The target is Tim50 (timm50), a mitochondrial import inner membrane translocase subunit from Dictyostelium discoideum.

Target sequence: PGGKKYTLVIDIDALTEITKTSKYPTLYKRAGLDFFLDHLRKDYEIYLYFNGNIPQNKYEQLQFKIDTNGKYFTGLLYPETGIKERNQFSKKIEMLDRDPSKVIFIDAASPYDHPNVINIGKFKSNSKDKLLIELLPVLESF

Starting antibody Fv, numbered sequentially along each chain: VH: EVQLVESGGGLVQPGGSLRLSCAASGFTFSSYSMNWVRQAPGKGLEWVSYISSSSSYIYYADSVKGRFTISRDNAKNSLSLQMNSLRDEDTAVYYCARETYEYDSYGMDVWGQGTTVTVSS VL: DIQMTQSPSSVSASVGDRVTITCRASQGISSWLAWYQQKPGKAPKFLIYAASSLQSGVPSRFSGSGSGTDFTLTISSLQPEDFATYYCQQANSFPYTFGGGTKVEIK

This is the structural model for those sequences.
């Protein structure tokens, strides 16, 4: 289903940081984000995961700040209504109707006990790390 | 300075149609999600519909699904509610309401004065 | 759908009284709750967001508390302009839902 070999589920906190530096929250993108997503979308279905710290009424605003033209993300994943538990990943994987061995998670928080989880840490906007770019060859080797 | 002004309310027979409009001024309309909320005479508030800033996400209360259509024109700073197949229970004051922009702020922070829709034979 | 149960439905109070209004969600909504004030013939006015944060321009006698399912709006010393109907609203998920309202009346 979906016509691509692999599915990538990415925690929004691995890609962006939202800070309140003056009057209004500001969304900062991790270095290389657009290049990373644009390259991977060719061979991956990409889902943006909201980890439950963000209410549903903000999802569309955040998605479009990251993917203005709607070209990167196949869809969104998020906790069930009223549940903020990171251990819900297993349930969400099963709901994707995909072979679990072909679903890769890019996680910002403590690793879940899942065989295909890659933890790259929560992005901090004062970081100049190149982790997304360094991860790209690994993901393209599948 | 921030304002929302509704119009288009009136008297209509059951089964009829009305189109409500909401004119926005004093803020960047295209950056905000918008809502319609209604209040029947002597009753509480009932959420009707939501539209995201780009119109990519639209939601309706079960009581209006299939009959009402929310839309927006960001170039004209306007929000609309097309109401078809109106029923007696749709009689209410209809408010347009702006969703808060800030990620740590939740609710509808600006409301219009309302426009009255009366559905009766 | 998340049902919001608001109590009491009305309260009679005198100027200077402490008034407490409660709101209960049928399932957990974290802190995604707003409070509104509405006077007769007027649109609702946004009072409190995120359960406890006062909107700009709201007097400090208003306060909100709670998380999860149980929430409270408190007016520490009721003023004449505070006689109104108050609504809670969950903003966690669609459909958005309001409590039934609490009318605060002069005794």
């Amino acid at each position: 289903p979906g016509g691509k070999k692999y599915t990538l589920v990415i925690d929004i906190d691995a890609l962006t940081e939202i800070t309140k530096t003056s009057k209004y929250p500001t969304l900062y993108k991790r270095a290389g984000l657009d290049f990373f997503l644009d390259h991977l979308r060719k061979d991956y279905e990409i889902y943006l995961y909201f980890n439950g710290n963000i209410p549903q009424n903000k999802y569309e605003q955040l998605q479009f700040k990251i993917d203005t033209n709607g070209k990167y993300f196949t869809g969104l994943l998020y906790p069930e209504t009223g549940i903020k538990e990171r251990n819900q990943f297993s349930k969400k994987i099963e709901m994707l109707d995909r072979d679990p061995s072909k679903v890769i998670f890019i996680d910002a928080a403590s690793p879940y006990d899942h065989p295909n989880v890659i933890n790259i840490g929560k992005f901090k906007s004062n970081s100049k790390d190149k982790l997304l770019i360094e991860l790209l060859p690994v993901l393209e080797s599948f | 300075e921030v304002q929302l002004v509704e119009s288009g309310g009136g008297l209509v027979q059951p089964g009829g149609s009305l189109r409500l409009s909401c004119a926005a001024s004093g803020f960047t309309f295209s950056s905000y999600s918008m809502n319609w909320v209604r209040q029947a005479p002597g009753k509480g508030l009932e959420w009707v519909s939501y539209i995201s800033s780009s119109s990519s996400y639209i939601y309706y209360a079960d009581s209006v699904k299939g009959r009402f259509t929310i839309s927006r024109d960001n170039a004209k700073n306007s929000l609309s509610l097309q109401m078809n197949s109106l029923r007696d229970e749709d009689t209410a004051v209809y408010y347009c309401a702006r969703e808060t922009y800030e990620y740590d702020s939740y609710g509808m922070d600006v409301w219009g004065q309302g426009t009255t829709v009366t559905v009766s034979s | 759908d998340i049902q919001m149960t608001q109590s009491p439905s009305s309260v009679s109070a005198s100027v200077g009284d402490r008034v407490t209004i409660t709101c209960r969600a049928s399932q957990g909504i974290s802190s995604w709750l707003a409070w509104y004030q509405q006077k007769p013939g007027k649109a609702p006015k946004f009072l409190i967001y995120a359960a406890s944060s006062l909107q700009s321009g709201v007097p400090s006698r208003f306060s909100g508390s709670g998380s999860g399912t149980d929430f409270t709006l408190t007016i520490s010393s009721l003023q004449p302009e505070d006689f109104a109907t108050y609504y809670c609203q969950q903003a966690n998920s669609f459909p958005y839902t309001f409590g039934g309202g609490t009318k605060v009346e002069i005794k």

The structures and binding effects described here, however plausible, are computed rather than measured.

The first design combines heavy Ser55Gly/Tyr101Val with light Ala50Asp. Versus the starting antibody, our initial reference, it is predicted to be an equally poor binder. The substitutions trim side chains in CDR-H2 and CDR-H3 and add a negative charge to CDR-L2. Neither antibody can be placed reliably on the target, so there are no contacts to compare, and the reference stands.

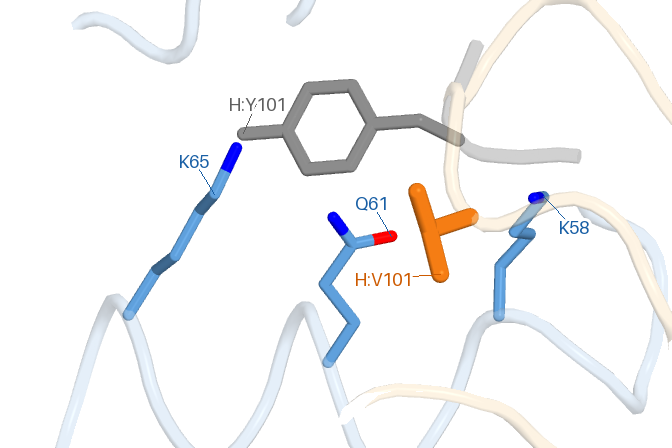
Heavy Tyr101Val is shown near target Lys58, Gln61 and Lys65, with the old side chain gray, the new one orange and target residues blue. Dashes in these pictures mark polar contacts in a single prediction; the description keeps to bonds found in a majority of the models.

Next comes heavy Glu102Asp/Asp104Val with light Tyr96Gln, which looks like a wash in the prediction. Shortening one CDR-H3 acid, making another hydrophobic and replacing a CDR-L3 ring with an amide leave the binding mode unresolved. None is retained.

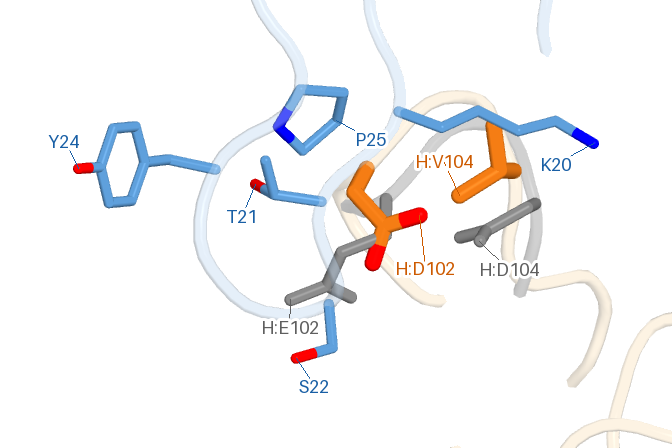
Heavy Glu102Asp/Asp104Val is shown with target Lys20, Thr21, Ser22, Tyr24 and Pro25.

For heavy Ser55Gly/Tyr101Trp with light Asn92His, predicted binding is as poor as that of the reference. Heavy position 101 now carries a larger ring and CDR-L3 an imidazole, but no dependable pose emerges and the design is set aside.

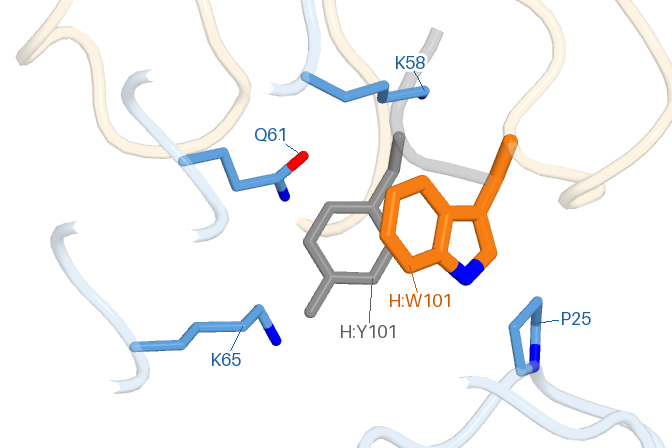
Heavy Tyr101Trp is shown with target Pro25, Lys58, Gln61 and Lys65.

The heavy Ser33Asn/Ser55Gly/Tyr101Val design is expected to bind just as poorly as the reference. It joins an amide in CDR-H1 to the two smaller residues tried earlier, and its placement remains uncertain. It is nevertheless carried forward as the new reference, although no contact argues for it.

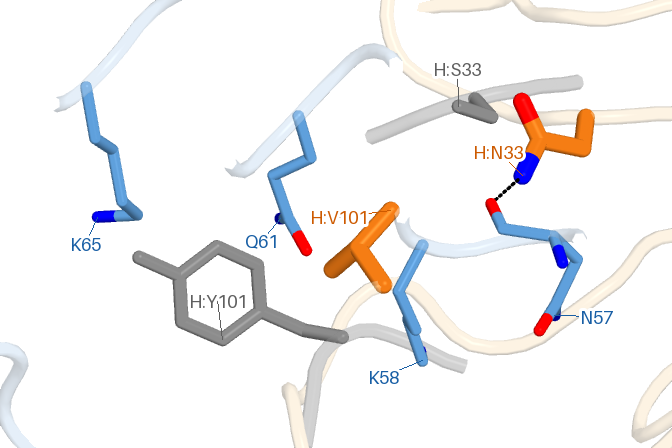
Heavy Ser33Asn/Tyr101Val is shown with target Asn57, Lys58, Gln61 and Lys65.

Adding heavy Tyr103Trp and light Ser30His looks like an improvement in predicted binding. A credible pose appears for the first time. Heavy Trp103, in CDR-H3, lies against target Lys20, Pro25, Lys58, Gln61 and Leu62, and its backbone hydrogen bonds to that same Lys58. Light His30, in CDR-L1, only grazes target Gly52 and Asn53.

A broad indole suits a surface built from proline, leucine and the hydrocarbon stems of lysines. The contacts thus suggest that the tryptophan matters more, though the substitutions are not tested separately. Both enter the reference.

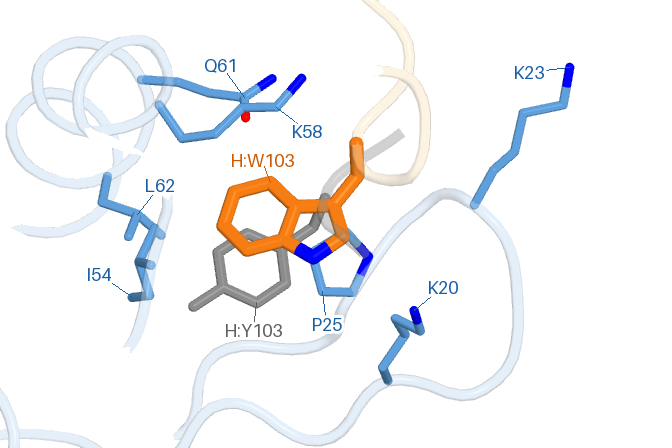
Heavy Tyr103Trp is shown with target Lys20, Pro25, Lys58, Gln61 and Leu62.

With heavy Ser52Asn/Tyr57Val and light Trp32Val/Phe94Thr, computed binding is far weaker than that of the reference. In the reference, heavy Ser52 hydrogen bonds to target Glu60, while heavy Tyr57 rests on target Glu60 and Leu76 and bonds to Gln63. Light Trp32 covers target Asn53, Ile54 and Pro55, and light Phe94 meets target Gln56 and Asn57.

After the substitutions, no reliable pose remains. Small branched side chains probably cannot fill the space left by three aromatic rings, but the loss cannot be assigned to one position. The design is discarded.

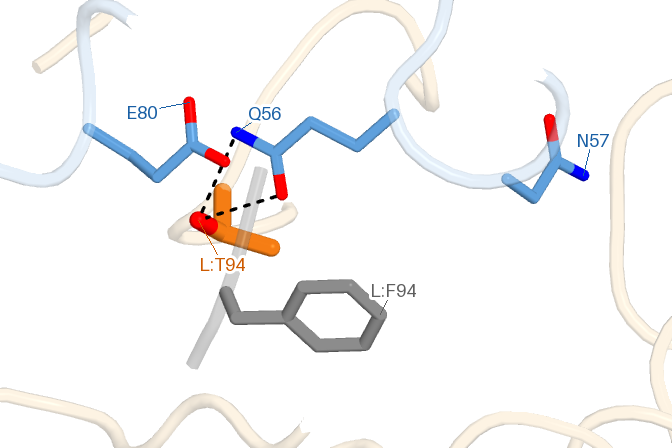
Light Phe94Thr is shown with target Gln56, Asn57 and Glu80.

The next design carries heavy Asn33Ser/Trp103Phe and light His30Ser. Versus the reference, it is predicted to be much the weaker binder. It removes the heavy Asn33 amide that bonds to the backbone of target Asn57, shrinks the ring at heavy 103 and gives up the glancing contact of light His30. The pose becomes uncertain, perhaps through the combined losses, so this result does not show that phenylalanine itself is unsuitable. The reference is unchanged.

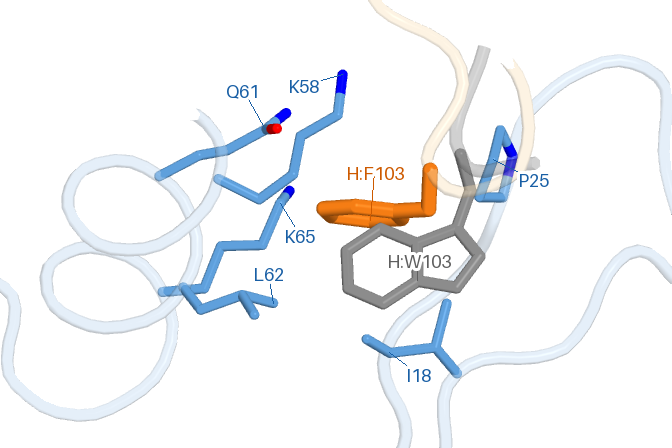
Heavy Trp103Phe is shown with target Ile18, Pro25, Lys58 and Leu62, with the old binder superimposed on the new pose.

Heavy Val101Ile/Glu102Asp with light His30Tyr/Ser93Arg looks like a step forward in the model. In CDR-L3, light Ser93 scarcely reaches the target, whereas arginine lies along target Gln56 and hydrogen bonds to the backbone of Ile54. Light Tyr30 settles against target Gly52 and Asn53, bonding to the glycine backbone. Heavy Asp102 gains a salt bridge to target Lys23, while heavy Ile101, like valine, only brushes target Lys58.

The longer light chain residues plausibly help by reaching backbone groups in the target loop. All four substitutions are kept, even though heavy Trp103 loses its backbone hydrogen bond and light Trp32 some of its packing.

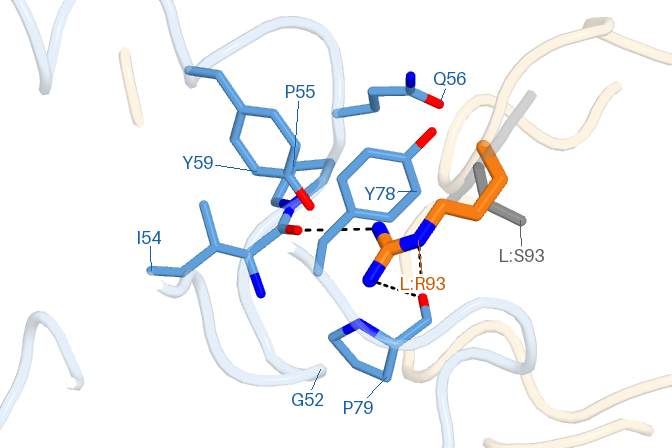
Light Ser93Arg is shown with target Ile54, Pro55, Gln56 and Tyr59.

For heavy Asn33Ser/Met108Phe/Val110Tyr, predicted binding is slightly weaker than that of the reference. Serine loses the faint contacts of heavy Asn33 with target Asn57 and Glu60, and heavy Tyr50 no longer rests on target Asn57. Heavy positions 108 and 110 in CDR-H3 make no lasting target contact before or after, so any effect of their added bulk is presumably indirect. The substitutions are dropped.

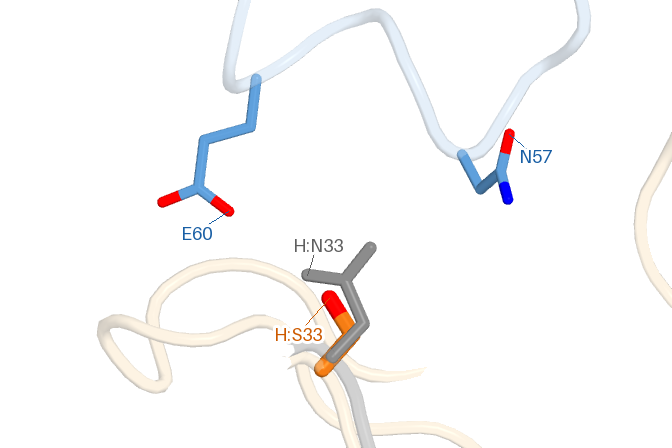
Heavy Asn33Ser is shown with target Asn57 and Glu60.

Versus the reference, heavy Tyr50Arg is predicted to be about as good a binder. This CDR-H2 position exchanges ring packing against target Asn57 for a hydrogen bond to its backbone. Neighboring residues gain packing on target Glu60, Gln61 and Gln63, but heavy Tyr59 loses its bond to target Gln56, and heavy Asp102 its packing on target Lys23. Gains and losses appear to cancel, and tyrosine stays.

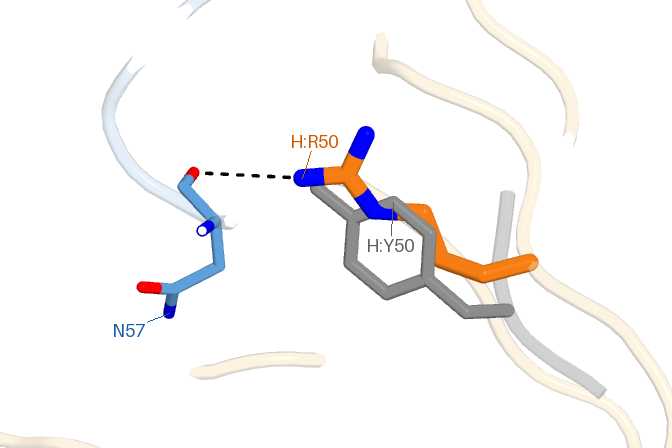
Heavy Tyr50Arg is shown with target Asn57.

Heavy Ser53Trp/Ile58Thr/Ile101Val with light Leu54Arg comes out as a predicted improvement. Heavy Ser53, in CDR-H2, makes only marginal contact with target Glu60. Tryptophan hydrogen bonds to that glutamate and packs against both it and target Phe64, as an indole can offer a donor and a flat face together. Elsewhere, light Gln27 meets target Thr81, and light Arg93 gains a bond to target Tyr59.

Heavy 58 and light 54 have no steady partner on the target, and heavy 101 remains peripheral. Heavy 53 is therefore the likeliest contributor, though it is not isolated. All four substitutions pass into the reference.

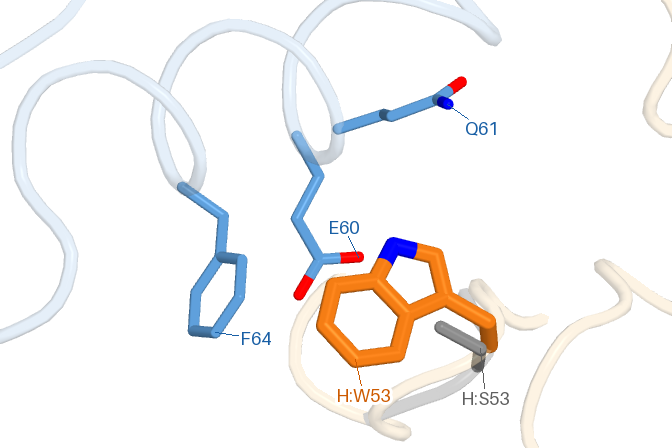
Heavy Ser53Trp is shown with target Glu60, Gln61 and Phe64.

With heavy Trp53Tyr alone, modelled binding is on par with that of the reference. Tyrosine still lies against target Glu60 but loses the hydrogen bond and the contact with target Phe64, while light Arg93 picks up target Tyr78. Aromatic packing on the glutamate may thus matter more than the particular contacts of the indole. Tryptophan is retained.

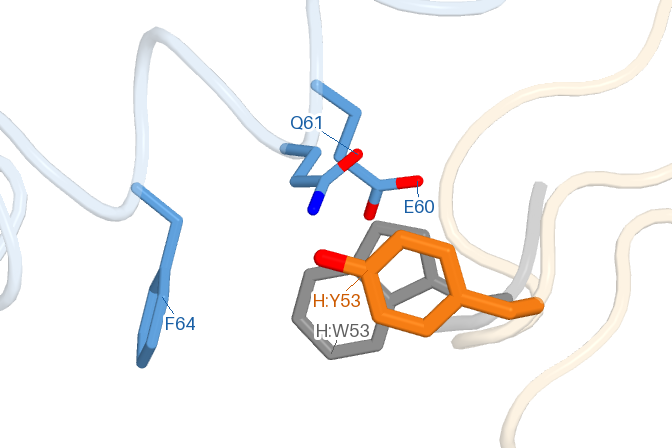
Heavy Trp53Tyr is shown with target Glu60, Gln61 and Phe64.

Heavy Tyr57Lys is then paired with light Arg93Leu. Versus the reference, this design is expected to bind far more weakly. Heavy Lys57 keeps contact with target Glu60 but lacks the tyrosine's packing on target Leu76 and its bond to Gln63. Light Leu93 touches target Gln56 and Thr81, yet has no side chain donor for target Ile54 or Tyr59.

Heavy Trp53 also loses its hydrogen bond and heavy Tyr106 its packing, and new contacts elsewhere evidently do not compensate. Losing well-placed polar groups on both chains is a likely cause, with neither substitution singled out. Both are rejected.

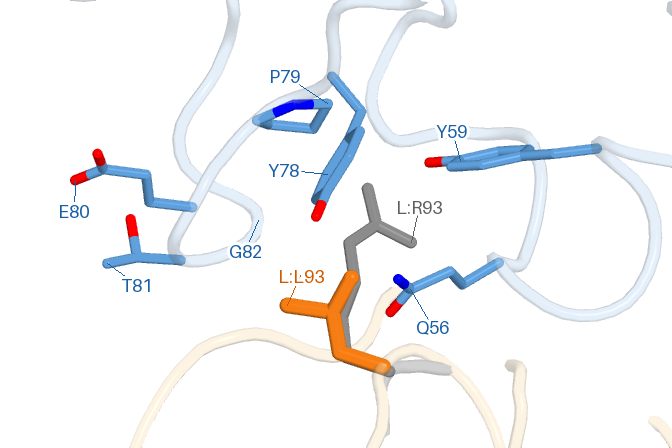
Light Arg93Leu is shown with target Gln56, Tyr59, Tyr78 and Thr81.

Heavy Tyr50Trp/Trp53Tyr looks like a small step backward in the prediction. Heavy Trp50 rests on target Asn57 as tyrosine does, and heavy Tyr53 again keeps only its packing on target Glu60. Hydrogen bonds disappear between heavy Glu99 and target Asn57 and between light Trp32 and target Asn53, although heavy Asp102 and light Tyr30 gain polar contacts. The larger ring at heavy 50 may mildly disturb its neighbors in this setting. The reference stands.

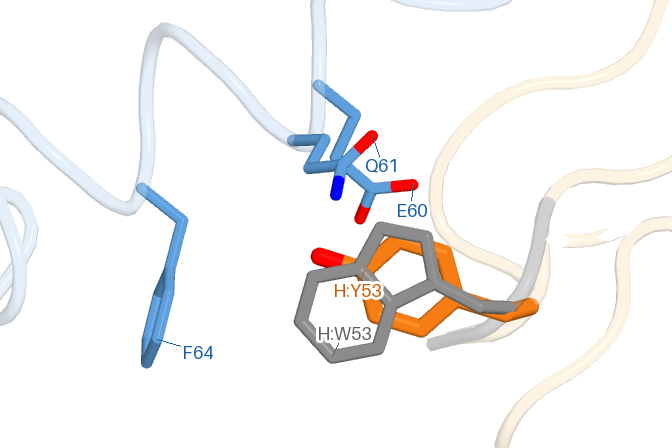
Heavy Trp53Tyr is shown in this design beside target Glu60, Gln61 and Phe64.

For heavy Trp53Tyr/Asp102Glu/Trp103Phe, computed binding roughly matches that of the reference. Heavy Phe103 preserves the contacts with target Ile18, Pro25, Lys58 and Leu62, missing only Lys20, which heavy Asp104 now meets. Heavy Glu102 keeps the backbone bond to target Lys58 and forms a salt bridge to Lys23 that aspartate no longer makes in the current reference. Heavy Tyr53 behaves as before, and heavy Tyr106 loses its packing.

Phenylalanine can therefore serve at heavy 103 in this background, suggesting that its earlier failure depends on the accompanying residues. The design is not adopted.

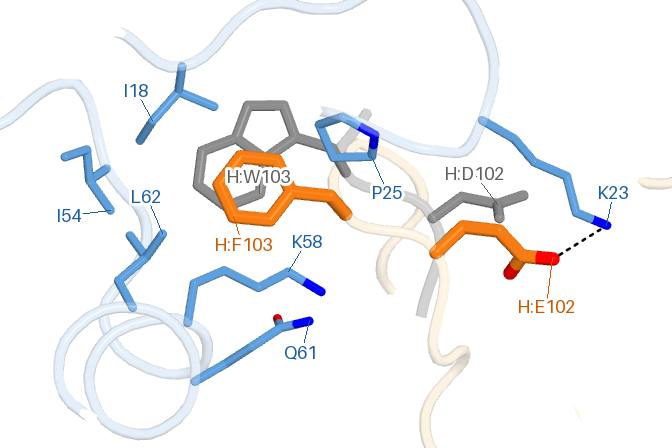
Heavy Asp102Glu/Trp103Phe is shown with target Ile18, Lys23, Pro25, Lys58 and Leu62.

Versus the reference, heavy Asn33His/Tyr50Trp/Trp53Tyr is predicted to bind about equally well. Heavy Asn33 only skims target Asn57, whereas histidine hydrogen bonds to its backbone. Heavy Trp50 lies on the same residue, and heavy Tyr53 on target Glu60 and Gln61. CDR-H3 gains polar contacts with target Lys23 and Lys58, while light Gln27 loses packing and light Trp32 a hydrogen bond. Histidine appears to offset the slight cost of heavy Tyr50Trp/Trp53Tyr, but the reference is kept.

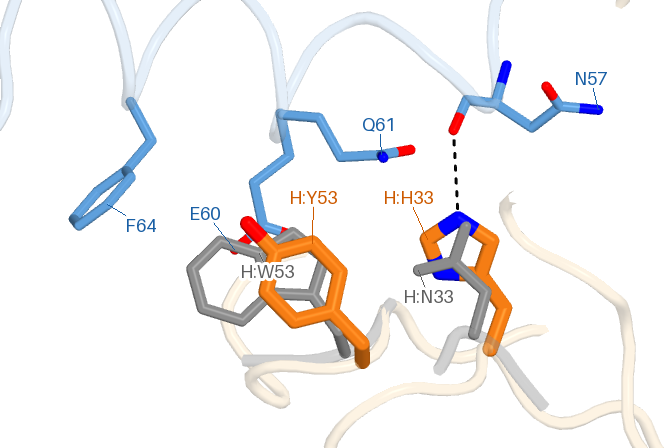
Heavy Asn33His/Trp53Tyr is shown with target Asn57, Glu60, Gln61 and Phe64.

The best design overall carries heavy Ser33Asn/Ser53Trp/Ser55Gly/Ile58Thr/Tyr101Val/Glu102Asp/Tyr103Trp and light Ser30Tyr/Leu54Arg/Ser93Arg. It is predicted to bind far better than the starting antibody, with moderate confidence in the modelled interface.

Final sequence: VH: EVQLVESGGGLVQPGGSLRLSCAASGFTFSSYNMNWVRQAPGKGLEWVSYISWSGSYTYYADSVKGRFTISRDNAKNSLSLQMNSLRDEDTAVYYCARETVDWDSYGMDVWGQGTTVTVSS VL: DIQMTQSPSSVSASVGDRVTITCRASQGIYSWLAWYQQKPGKAPKFLIYAASSRQSGVPSRFSGSGSGTDFTLTISSLQPEDFATYYCQQANRFPYTFGGGTKVEIK

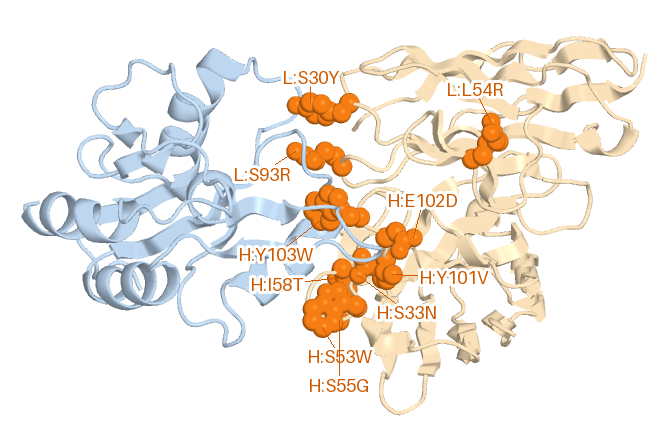
The final complex is shown with the target pale blue, the binder pale orange and side chains that differ from the start as orange spheres.

The predictions favor a binder that surrounds the target helix from Gln56 to Phe64 and its neighboring loops with aromatic rings and hydrogen bonding groups. Heavy 103 suits tryptophan, or in some settings phenylalanine, against target Ile18, Pro25, Lys58 and Leu62. Either acid fits heavy 102, near target Lys23. Target Glu60 is best met by tryptophan or tyrosine at heavy 53, flanked by the hydroxyls of heavy Ser52 and Ser54, with heavy Tyr57 reaching target Gln63 and Leu76.

On the light chain, the favored residues are Tyr30 and Trp32 over the target loop from Gly52 to Pro55, Phe94 against target Gln56 and Asn57, and a long donor, Arg93, for target Ile54 and Tyr59. Heavy 50 is more tolerant, accepting arginine as well as tyrosine. The predictions argue against trimming several interface rings at once or removing heavy Tyr57 and light Arg93 together, and they show no benefit from extra bulk at heavy 108 and 110, which do not steadily contact the target.